The target is the ribosomal silencing factor RsfS from a Bacillota bacterium.

Target sequence: MHRFRRRWIRPASISSSSWEGIIAASERGESTLTPTEIATHAARIALDKRASDVQILDLQGLTIMTDYFVIASGDNVQLVRAVCNGISEYLEERGVYYRRLEGWDEARWVLMDYGDVIVHVFQDDARKYYDLERLWGDAPRLRPVGEGETLRLVGVDE

Starting antibody Fv, numbered sequentially along each chain: VH: QVQLVQSGAEVKKPGSSVKVSCKASGGTSRSLNVSWVRQAPGQGLEWMGGIISSEGTINYAQKFQGRVTITADESTSTAYMELSSLRSEDTAVYYCARLIGRLWLISFWGQGTLVTVSS VL: DIVMTQSPDSLAVSLGERATINCKSSQSLTDPYGGLRYLAWYQQKPGQPPKLLIYWGFLQVSGVPDRFSGSGSGTDFTLTISSLQAEDVAVYYCQQGYNGVATFGQGTKVEIK

Backbone model:
Amino acid sequence: MHRFRRRWIRPASISSSSWEGIIAASERGESTLTPTEIATHAARIALDKRASDVQILDLQGLTIMTDYFVIASGDNVQLVRAVCNGISEYLEERGVYYRRLEGWDEARWVLMDYGDVIVHVFQDDARKYYDLERLWGDAPRLRPVGEGETLRLVGVDE
Amino acid sequence: QVQLVQSGAEVKKPGSSVKVSCKASGGTSRSLNVSWVRQAPGQGLEWMGGIISSEGTINYAQKFQGRVTITADESTSTAYMELSSLRSEDTAVYYCARLIGRLWLISFWGQGTLVTVSS
Amino acid sequence: DIVMTQSPDSLAVSLGERATINCKSSQSLTDPYGGLRYLAWYQQKPGQPPKLLIYWGFLQVSGVPDRFSGSGSGTDFTLTISSLQAEDVAVYYCQQGYNGVATFGQGTKVEIK
């Protein structure tokens, strides 16, 4: 099996020195997106893939473990995997890779660890069983609103 | 940032009691969820108990049942651990730590309070 | 209470080599769906409070180096340091949180060989 060298083509709108910084960060495994941006895009993509009950828990100020949980539900294994694949493919195109993926084979609870963002995609019975929202009941709950350049996070109650 | 600041070191006589305080600050949580863990000199970590104040849940390790009392005052964001009938083997550093919900996961730790029990 | 047993009690490893610490519980720490493991790992350096490294059996706390990984399920769990660094000299503890009670293993001291 041959390994193909990754192709790095600089966009014309980005300076040569800025491009070198982006490449260097990617080679060190550094994200080009903030944790808030990662969580927002993950949640938006889950909605686009028809996941249900998409929530973001803001854990900043409550714990040192991570900044955000993104939580979504899928009715079956295929939908859960499609949501996870949609999220990972979008983020990989932007140089963001999960460190660890767990639960793929049974897909009752798939966990994608992006460091400062943990993505959880459940089937409904597993989501009810783990009840992560209750475990962090003090966490502000957020939802993505808008699309493209207007995409942002708002509180669930407005 | 969440901080846990504990009361200062204490020297106690056998048979007495000690009450250690743990003040939480700098977080956004309204819940006061704290675990208490001690460590005797040169020894390992020993969980004593914990409190989930919003649910009114208090659990104690079997070893300390009957000697330890854990309370919380949400108005001052302060948790307390009282250990009675002190013995020399209770000499230890007593830690409070942030307890995450019903997972009983211990995340952020206070600085520790040395309690010395001697005649 | 659930009994947690670590092995070995102490471990000497050359810089850059793999360190492996095992933790065994007297009861399964894996839930019926097999996803959540009620197992955490802590690092404690001399004169400092413990520091959470791994939660839910395998998740790294934000900022923990990638060389630290957790694995296992049921009653058998492992903490691995893939390439030991000088700053990793510490005592490591596993901790279970099943059934509303927490229990620590006895600890494993890791040293440079």
């Amino acid at each position: 099996m041959h390994r193909f060298r990754r192709r790095w083509i600089r966009p014309a709108s980005i300076s040569s020195s800025s491009w070198e910084g982006i490449i260097a960060a990617s080679e060190r495994g550094e994200s080009t997106l903030t944790p808030t941006e990662i969580a927002t895009h993950a949640a938006r993509i889950a909605l686009d893939k028809r996941a249900s009950d998409v929530q973001i828990l803001d854990l900043q100020g409550l714990t040192i473990m991570t900044d955000y949980f993104v939580i979504a539900s899928g009715d079956n294994v295929q939908l859960v995997r499609a949501v996870c694949n949609g999220i990972s493919e979008y983020l990989e195109e932007r140089g963001v890779y999960y460190r660890r993926l767990e639960g793929w084979d049974e897909a009752r609870w798939v966990l994608m660890d992006y460091g400062d963002v943990i993505v959880h995609v459940f089937q409904d019975d597993a989501r009810k069983y783990y009840d992560l929202e209750r475990l962090w009941g003090d966490a502000p709950r957020l939802r993505p609103v808008g699309e493209g350049e207007t995409l942002r996070l708002v509180g669930v109650d407005e | 940032q969440v901080q846990l600041v504990q009361s200062g070191a204490e020297v106690k006589k056998p048979g007495s009691s000690v009450k250690v305080s743990c003040k939480a600050s700098g977080g956004t949580s309204r819940s006061l969820n704290v675990s208490w863990v001690r460590q005797a000199p040169g020894q390992g970590l020993e969980w004593m108990g914990g409190i989930i104040s919003s649910e009114g849940t208090i659990n104690y390790a079997q070893k300390f049942q009957g000697r330890v009392t854990i309370t919380a005052d949400e108005s001052t964001s302060t948790a307390y651990m009282e250990l009675s009938s002190l013995r020399s083997e209770d000499t230890a550093v007593y830690y409070c730590a942030r307890l995450i919900g019903r997972l009983w996961l211990i995340s952020f730790w206070g600085q520790g309070t040395l309690v010395t029990v001697s005649s | 209470d659930i009994v947690m047993t670590q092995s070995p009690d102490s471990l000497a490893v050359s810089l850059g080599e793999r360190a492996t610490i095992n933790c065994k519980s007297s009861q399964s720490l894996t839930d019926p769906y097999g996803g959540l493991r009620y197992l955490a790992w802590y690092q404690q350096k001399p004169g400092q409070p413990p520091k959470l490294l791994i939660y839910w059996g395998f998740l790294q706390v934000s900022g923990v180096p990638d060389r630290f990984s957790g694995s296992g399920s049921g009653t058998d769990f492992t903490l691995t340091i893939s390439s030991l660094q000088a700053e990793d000299v510490a005592v490591y503890y596993c901790q279970q949180g099943y059934n509303g009670v927490a229990t620590f293993g006895q600890g494993t001291k890791v040293e440079i060989k």

All structures and binding effects described here come from prediction rather than measurement.

The first variant is light-chain G35S/L36M/G57A. In CDR-L1, Gly35 only grazes the target's Trp109 and Tyr130, while Leu36 packs against both; Gly57 in CDR-L2 has no steady partner. Binding after these changes is predicted to be stronger, and the variant becomes the running best. Ser35 packs on Trp109 and hydrogen-bonds through backbone with Tyr130, Met36 keeps the leucine's partners, and Ala57 makes no lasting contact. Fuller coverage of the aromatic pair may outweigh heavy-chain Ile100 losing the target's Met65, although no single change can be credited.

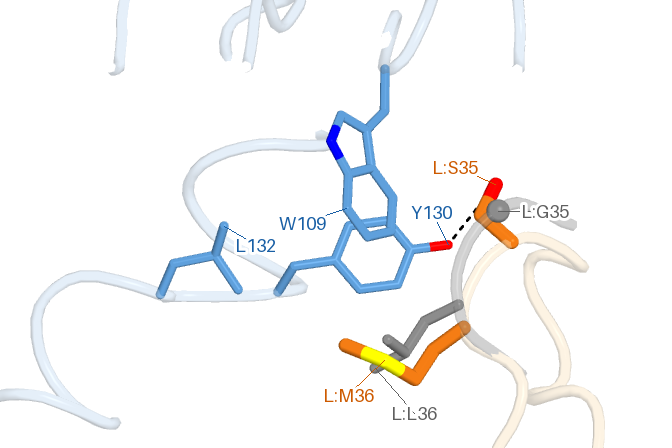
Light-chain L36M and G35S beside target Trp109, Tyr130 and Leu132, with old side chains gray, new ones orange and target residues blue. In every panel, a dashed line is a polar contact in that particular model; the description keeps to bonds found in a majority of the models.

The next variant combines heavy-chain T28N/F108Q with light-chain G34T. Thr28 shares a backbone hydrogen bond with the target's Gly61, while Phe108 and Gly34 brush target Ile64 and Tyr130, respectively. The result is a large predicted loss of affinity, and the changes are dropped. No reliable bound arrangement emerges, and the modest original contacts do not explain so large an effect.

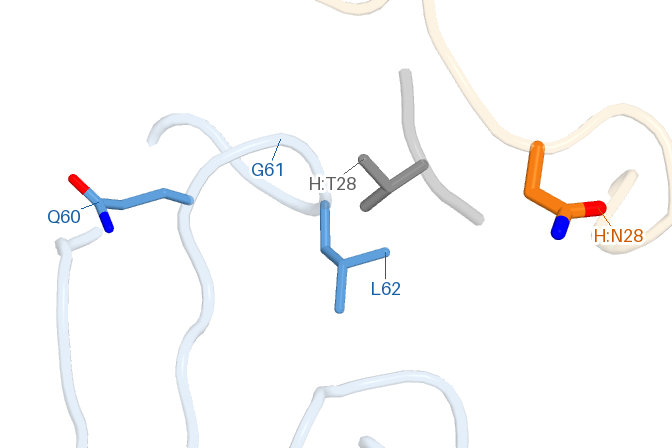
Heavy-chain T28N, laid onto the earlier design's pose, near target Gln60, Gly61 and Leu62.

Heavy-chain I100Y is tried with light-chain Y55W/S62Y. Ile100 packs on the target's Trp136 and Tyr55 on its Met65, while Ser62 hydrogen-bonds to the Met65 backbone and to Asp116. With these changes, the binder likely ranks far below the running best, and its position on the target becomes uncertain. Every new side chain is larger, so crowding is plausible, particularly where a small serine fits against the target's loops.

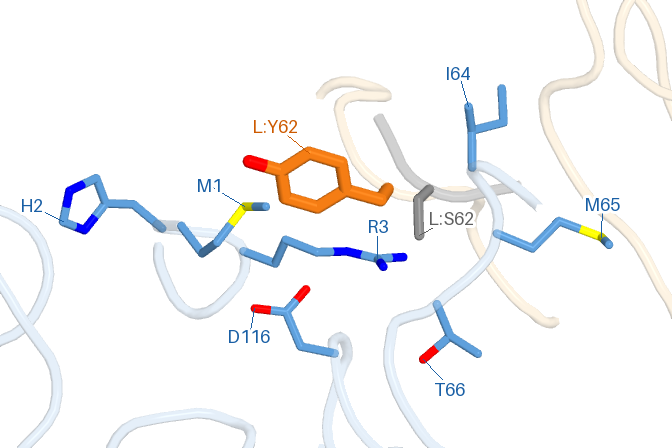
Light-chain S62Y with nearby target residues, including Ile64, Met65, Thr66 and Asp116.

Heavy-chain S31T alters a CDR-H1 serine that hydrogen-bonds to the target's Asp138, partly through backbone. Our model estimates that binding is essentially unchanged, so the serine stays. Thr31 loses the backbone bond but still bonds to Asp138, suggesting that either small hydroxyl side chain serves here.

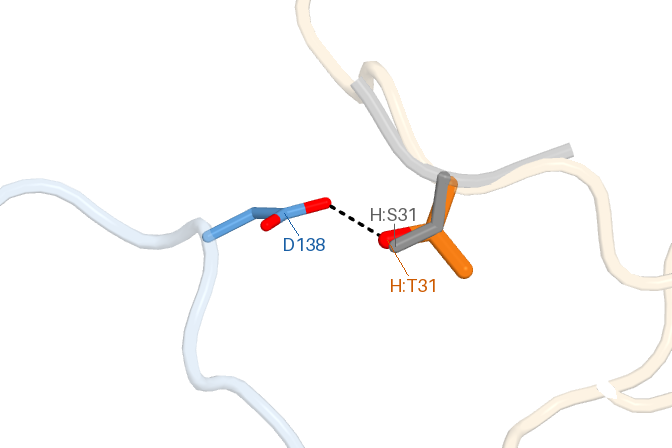
Heavy-chain S31T beside target Asp138.

Heavy-chain S29T/R102N comes with light-chain Y33R. Ser29 hydrogen-bonds to the target's Asp138, Arg102 lies near the similarly charged target Arg134, and Tyr33 rests on target Tyr129. Were the binder to take on these changes, the predicted result would be a loss of binding, so they are set aside. Thr29 keeps its bond, and Asn102 bonds to the backbone of Arg134 and Leu135. However, Arg33, though still on Tyr129, brings positive charge near target Arg108. Heavy-chain Ile100 regains Met65, but heavy-chain Leu105 loses it and light-chain Ser62 loses a bond to it. Relieving one repulsion may not repay these costs.

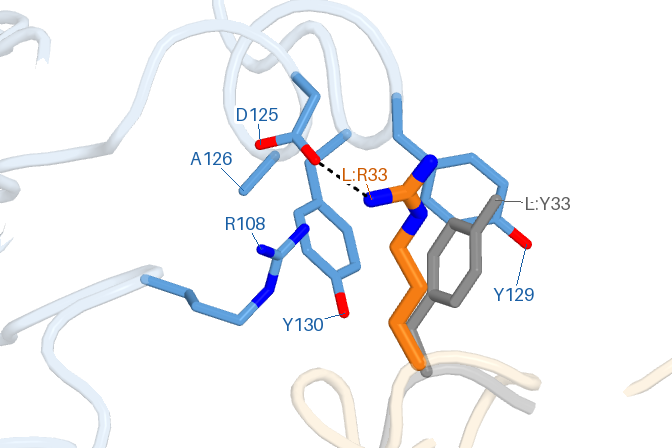
Light-chain Y33R among target Arg108, Asp125, Ala126, Tyr129 and Tyr130.

Another variant joins heavy-chain R30F/R102K to light-chain L59Y. Arg30 makes a backbone hydrogen bond with the target's Asp138, Arg102 neighbors target Arg134, and Leu59 packs on the strand bearing target Leu111 and Asp113. Binding is predicted to be much weaker, with no dependable placement of the antibody. Lysine retains the positive charge and tyrosine may be too large for the leucine's place, but the effects cannot be separated.

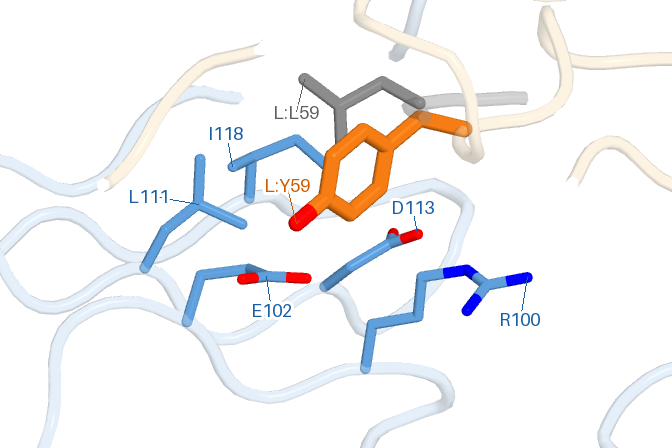
Light-chain L59Y near target Arg100, Glu102, Leu111, Asp113 and Ile118.

Heavy-chain L103F is paired with light-chain Y55D/L59I. Leu103 packs on the target's Leu135, Tyr55 on its Met65, and Leu59 on its Leu111 and Asp113. Predicted affinity falls sharply, and the complex cannot be modelled with confidence. One possible cause is that Asp55 puts a charge where an aromatic ring covered methionine, although the other two changes also reshape packing surfaces.

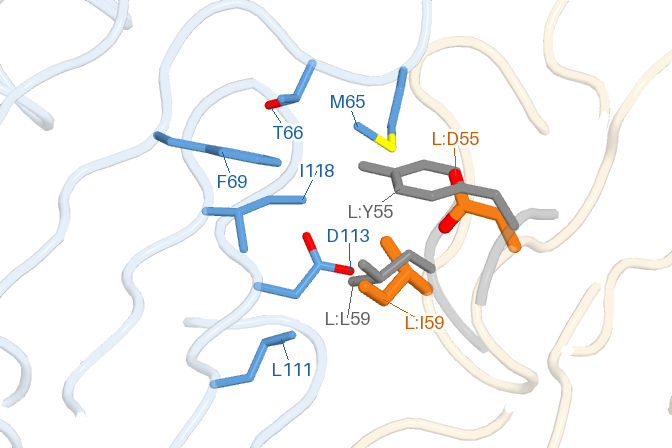
Light-chain L59I and Y55D near target Met65, Thr66, Phe69, Leu111, Asp113 and Ile118.

Heavy-chain L103R alone changes the CDR-H3 leucine lying against the target's helical Leu135. With it, the binder likely ranks far below the running best, and no convincing complex is found. A long, positively charged side chain probably suits neither this nonpolar contact nor the neighboring target Arg134.

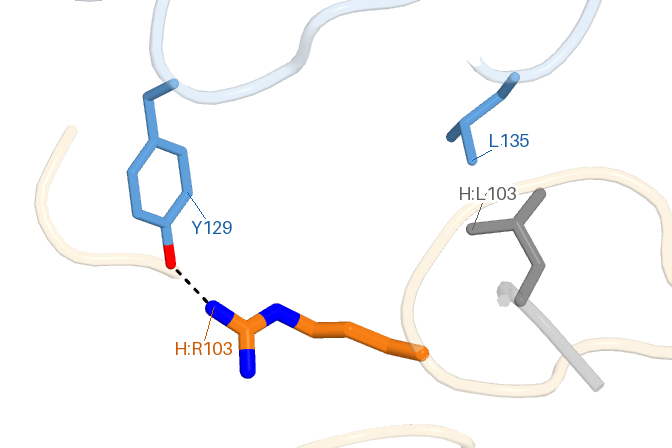
Heavy-chain L103R beside target Tyr129 and Leu135.

Next come heavy-chain L105I and light-chain Y33D/Q60R. Leu105 packs on the target's Met65, Tyr33 lies on its Tyr129, and Gln60 hydrogen-bonds to its Arg99. Our model estimates that these changes diminish binding, and none is kept. Asp33 gains a salt bridge to target Arg108 but gives up Tyr129, Ile105 scarcely reaches Met65, and Arg60 lies against the like-charged Arg99. The new ion pair apparently cannot offset the lost packing and added repulsion.

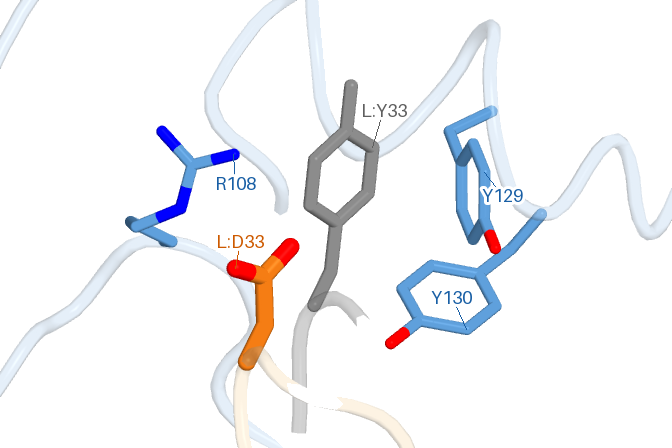
Light-chain Y33D near target Arg108, Tyr129 and Tyr130.

Light-chain F58E changes a CDR-L2 phenylalanine that lies across the target's strand residues Arg100, Glu102 and Leu111. Were the binder to adopt it, the expected result would be a severe loss of binding, with no well-defined complex. Glutamate could in principle pair with Arg100, but it removes nonpolar surface and probably repels Glu102.

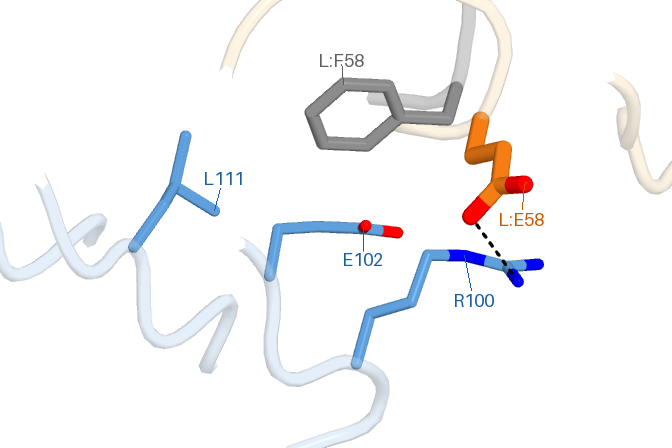
Light-chain F58E beside target Arg100, Glu102 and Leu111.

Light-chain F58L replaces the same ring, with the same three target neighbors. Binding after F58L is predicted to be stronger, and this becomes the running best. Leu58 packs on Arg100 and Glu102 but no longer on Leu111. The contacts alone do not explain the gain; a smaller nonpolar side chain may simply sit more comfortably.

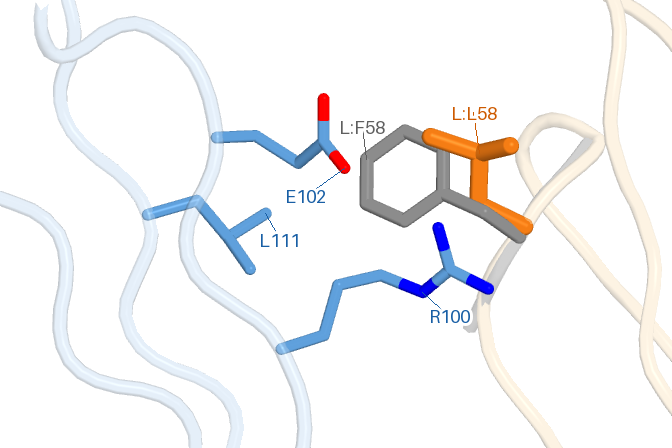
Light-chain F58L beside target Arg100, Glu102 and Leu111.

Light-chain S35Q/V61I/S62F touches both CDR-L1 and CDR-L2. Ser35 contacts the target's Trp109 and Tyr130, Val61 packs on its Ile64 and Met65, and Ser62 hydrogen-bonds to its Met65 and Asp116. The variant shows a large predicted drop in affinity and is discarded. Ile61 keeps its partners, but Gln35 holds only Trp109, and Phe62 trades its hydrogen bonds for packing on target Gly115 and Asp116. Light-chain contacts with target Ala126 and Phe69 also disappear. As with S62Y, a ring at position 62 may displace a close polar fit, though neither change is tested alone.

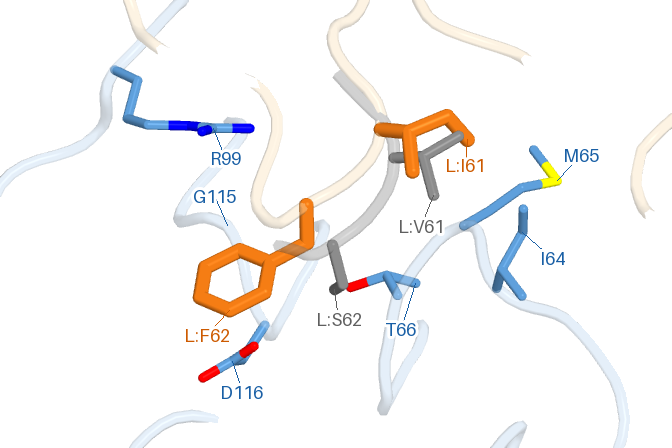
Light-chain S62F and V61I near target Ile64, Met65, Thr66, Arg99, Gly115 and Asp116.

Heavy-chain R102S/L103H/S107D lies within CDR-H3. In the running best, Arg102 and Leu103 both pack on the target's Leu135, and Ser107 just brushes its Ile64. With these changes, the binder likely ranks above the running best, which it replaces. Ser102 largely withdraws, His103 maintains the Leu135 contact, and Asp107 hydrogen-bonds to target Thr63. Heavy-chain Ile100 and Phe108 gain packing on Leu135 and Thr63, respectively, while light-chain Leu52 loses Met65. The new bond and the removal of positive charge near target Arg134 may both help, and histidine, unlike arginine, is mostly neutral.

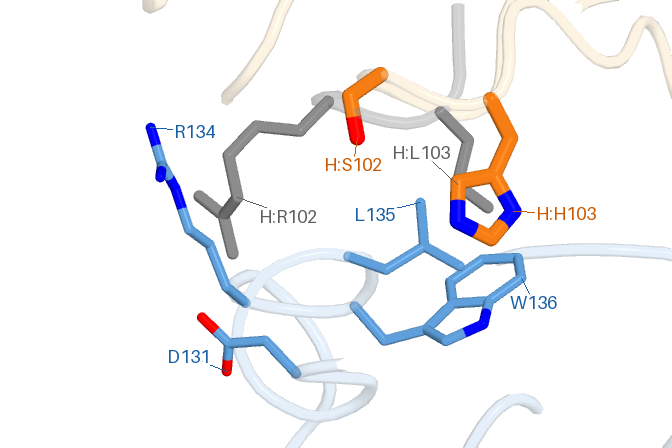
Heavy-chain R102S and L103H near target Asp131, Arg134, Leu135 and Trp136.

Heavy-chain L105Y changes the leucine resting on the target's Met65. Our model estimates that it weakens binding, so leucine is retained. Tyr105, like Ile105 earlier, makes only glancing contact with Met65, suggesting that leucine's shape matters more than bulk.

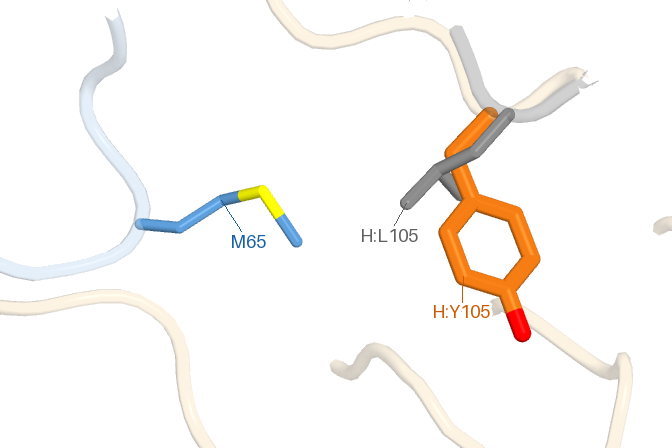
Heavy-chain L105Y beside target Met65.

The best design overall carries light-chain G35S/L36M/G57A/F58L and heavy-chain R102S/L103H/S107D. It is predicted to bind far better than the starting antibody, with a confidently modelled interface.

Final sequence: VH: QVQLVQSGAEVKKPGSSVKVSCKASGGTSRSLNVSWVRQAPGQGLEWMGGIISSEGTINYAQKFQGRVTITADESTSTAYMELSSLRSEDTAVYYCARLIGSHWLIDFWGQGTLVTVSS VL: DIVMTQSPDSLAVSLGERATINCKSSQSLTDPYGSMRYLAWYQQKPGQPPKLLIYWALLQVSGVPDRFSGSGSGTDFTLTISSLQAEDVAVYYCQQGYNGVATFGQGTKVEIK

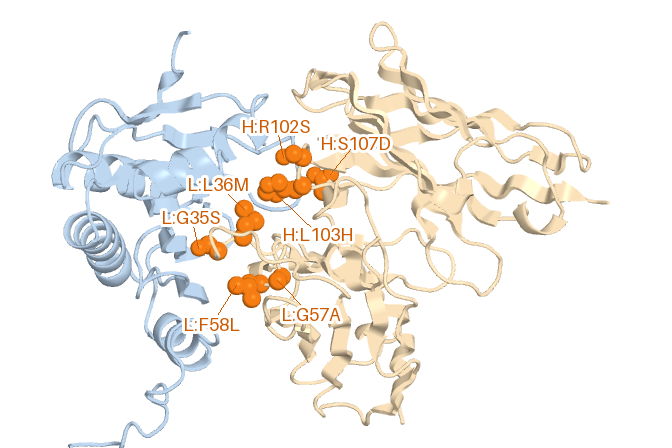
The whole final complex, with the target pale blue, the binder pale orange and side chains that differ from the start as orange spheres.

Against RsfS, the predictions favor covering the target's Trp109, Tyr129 and Tyr130 with light-chain Tyr33, Ser35, Trp56 and Met36. Along the target's strands, they favor leucines at light-chain 58 and 59, with neutral Gln60 and acidic Asp66 meeting target Arg99. The target's Met65 loop is best served by nonpolar packing from heavy-chain Leu105 and light-chain Tyr55 and Val61, together with hydrogen bonds from light-chain Ser62 and heavy-chain Asp107. On the heavy chain, Ile100 and His103 cover target Leu135, and small hydroxyl side chains in CDR-H1 suit target Asp138.

The predictions most clearly disfavor glutamate at light-chain 58, arginine at heavy-chain 103 and tyrosine at heavy-chain 105. Less directly, the combined variants argue against rings at light-chain 62, charged replacements for light-chain Tyr33 or Tyr55, and positive charge facing the target's arginines.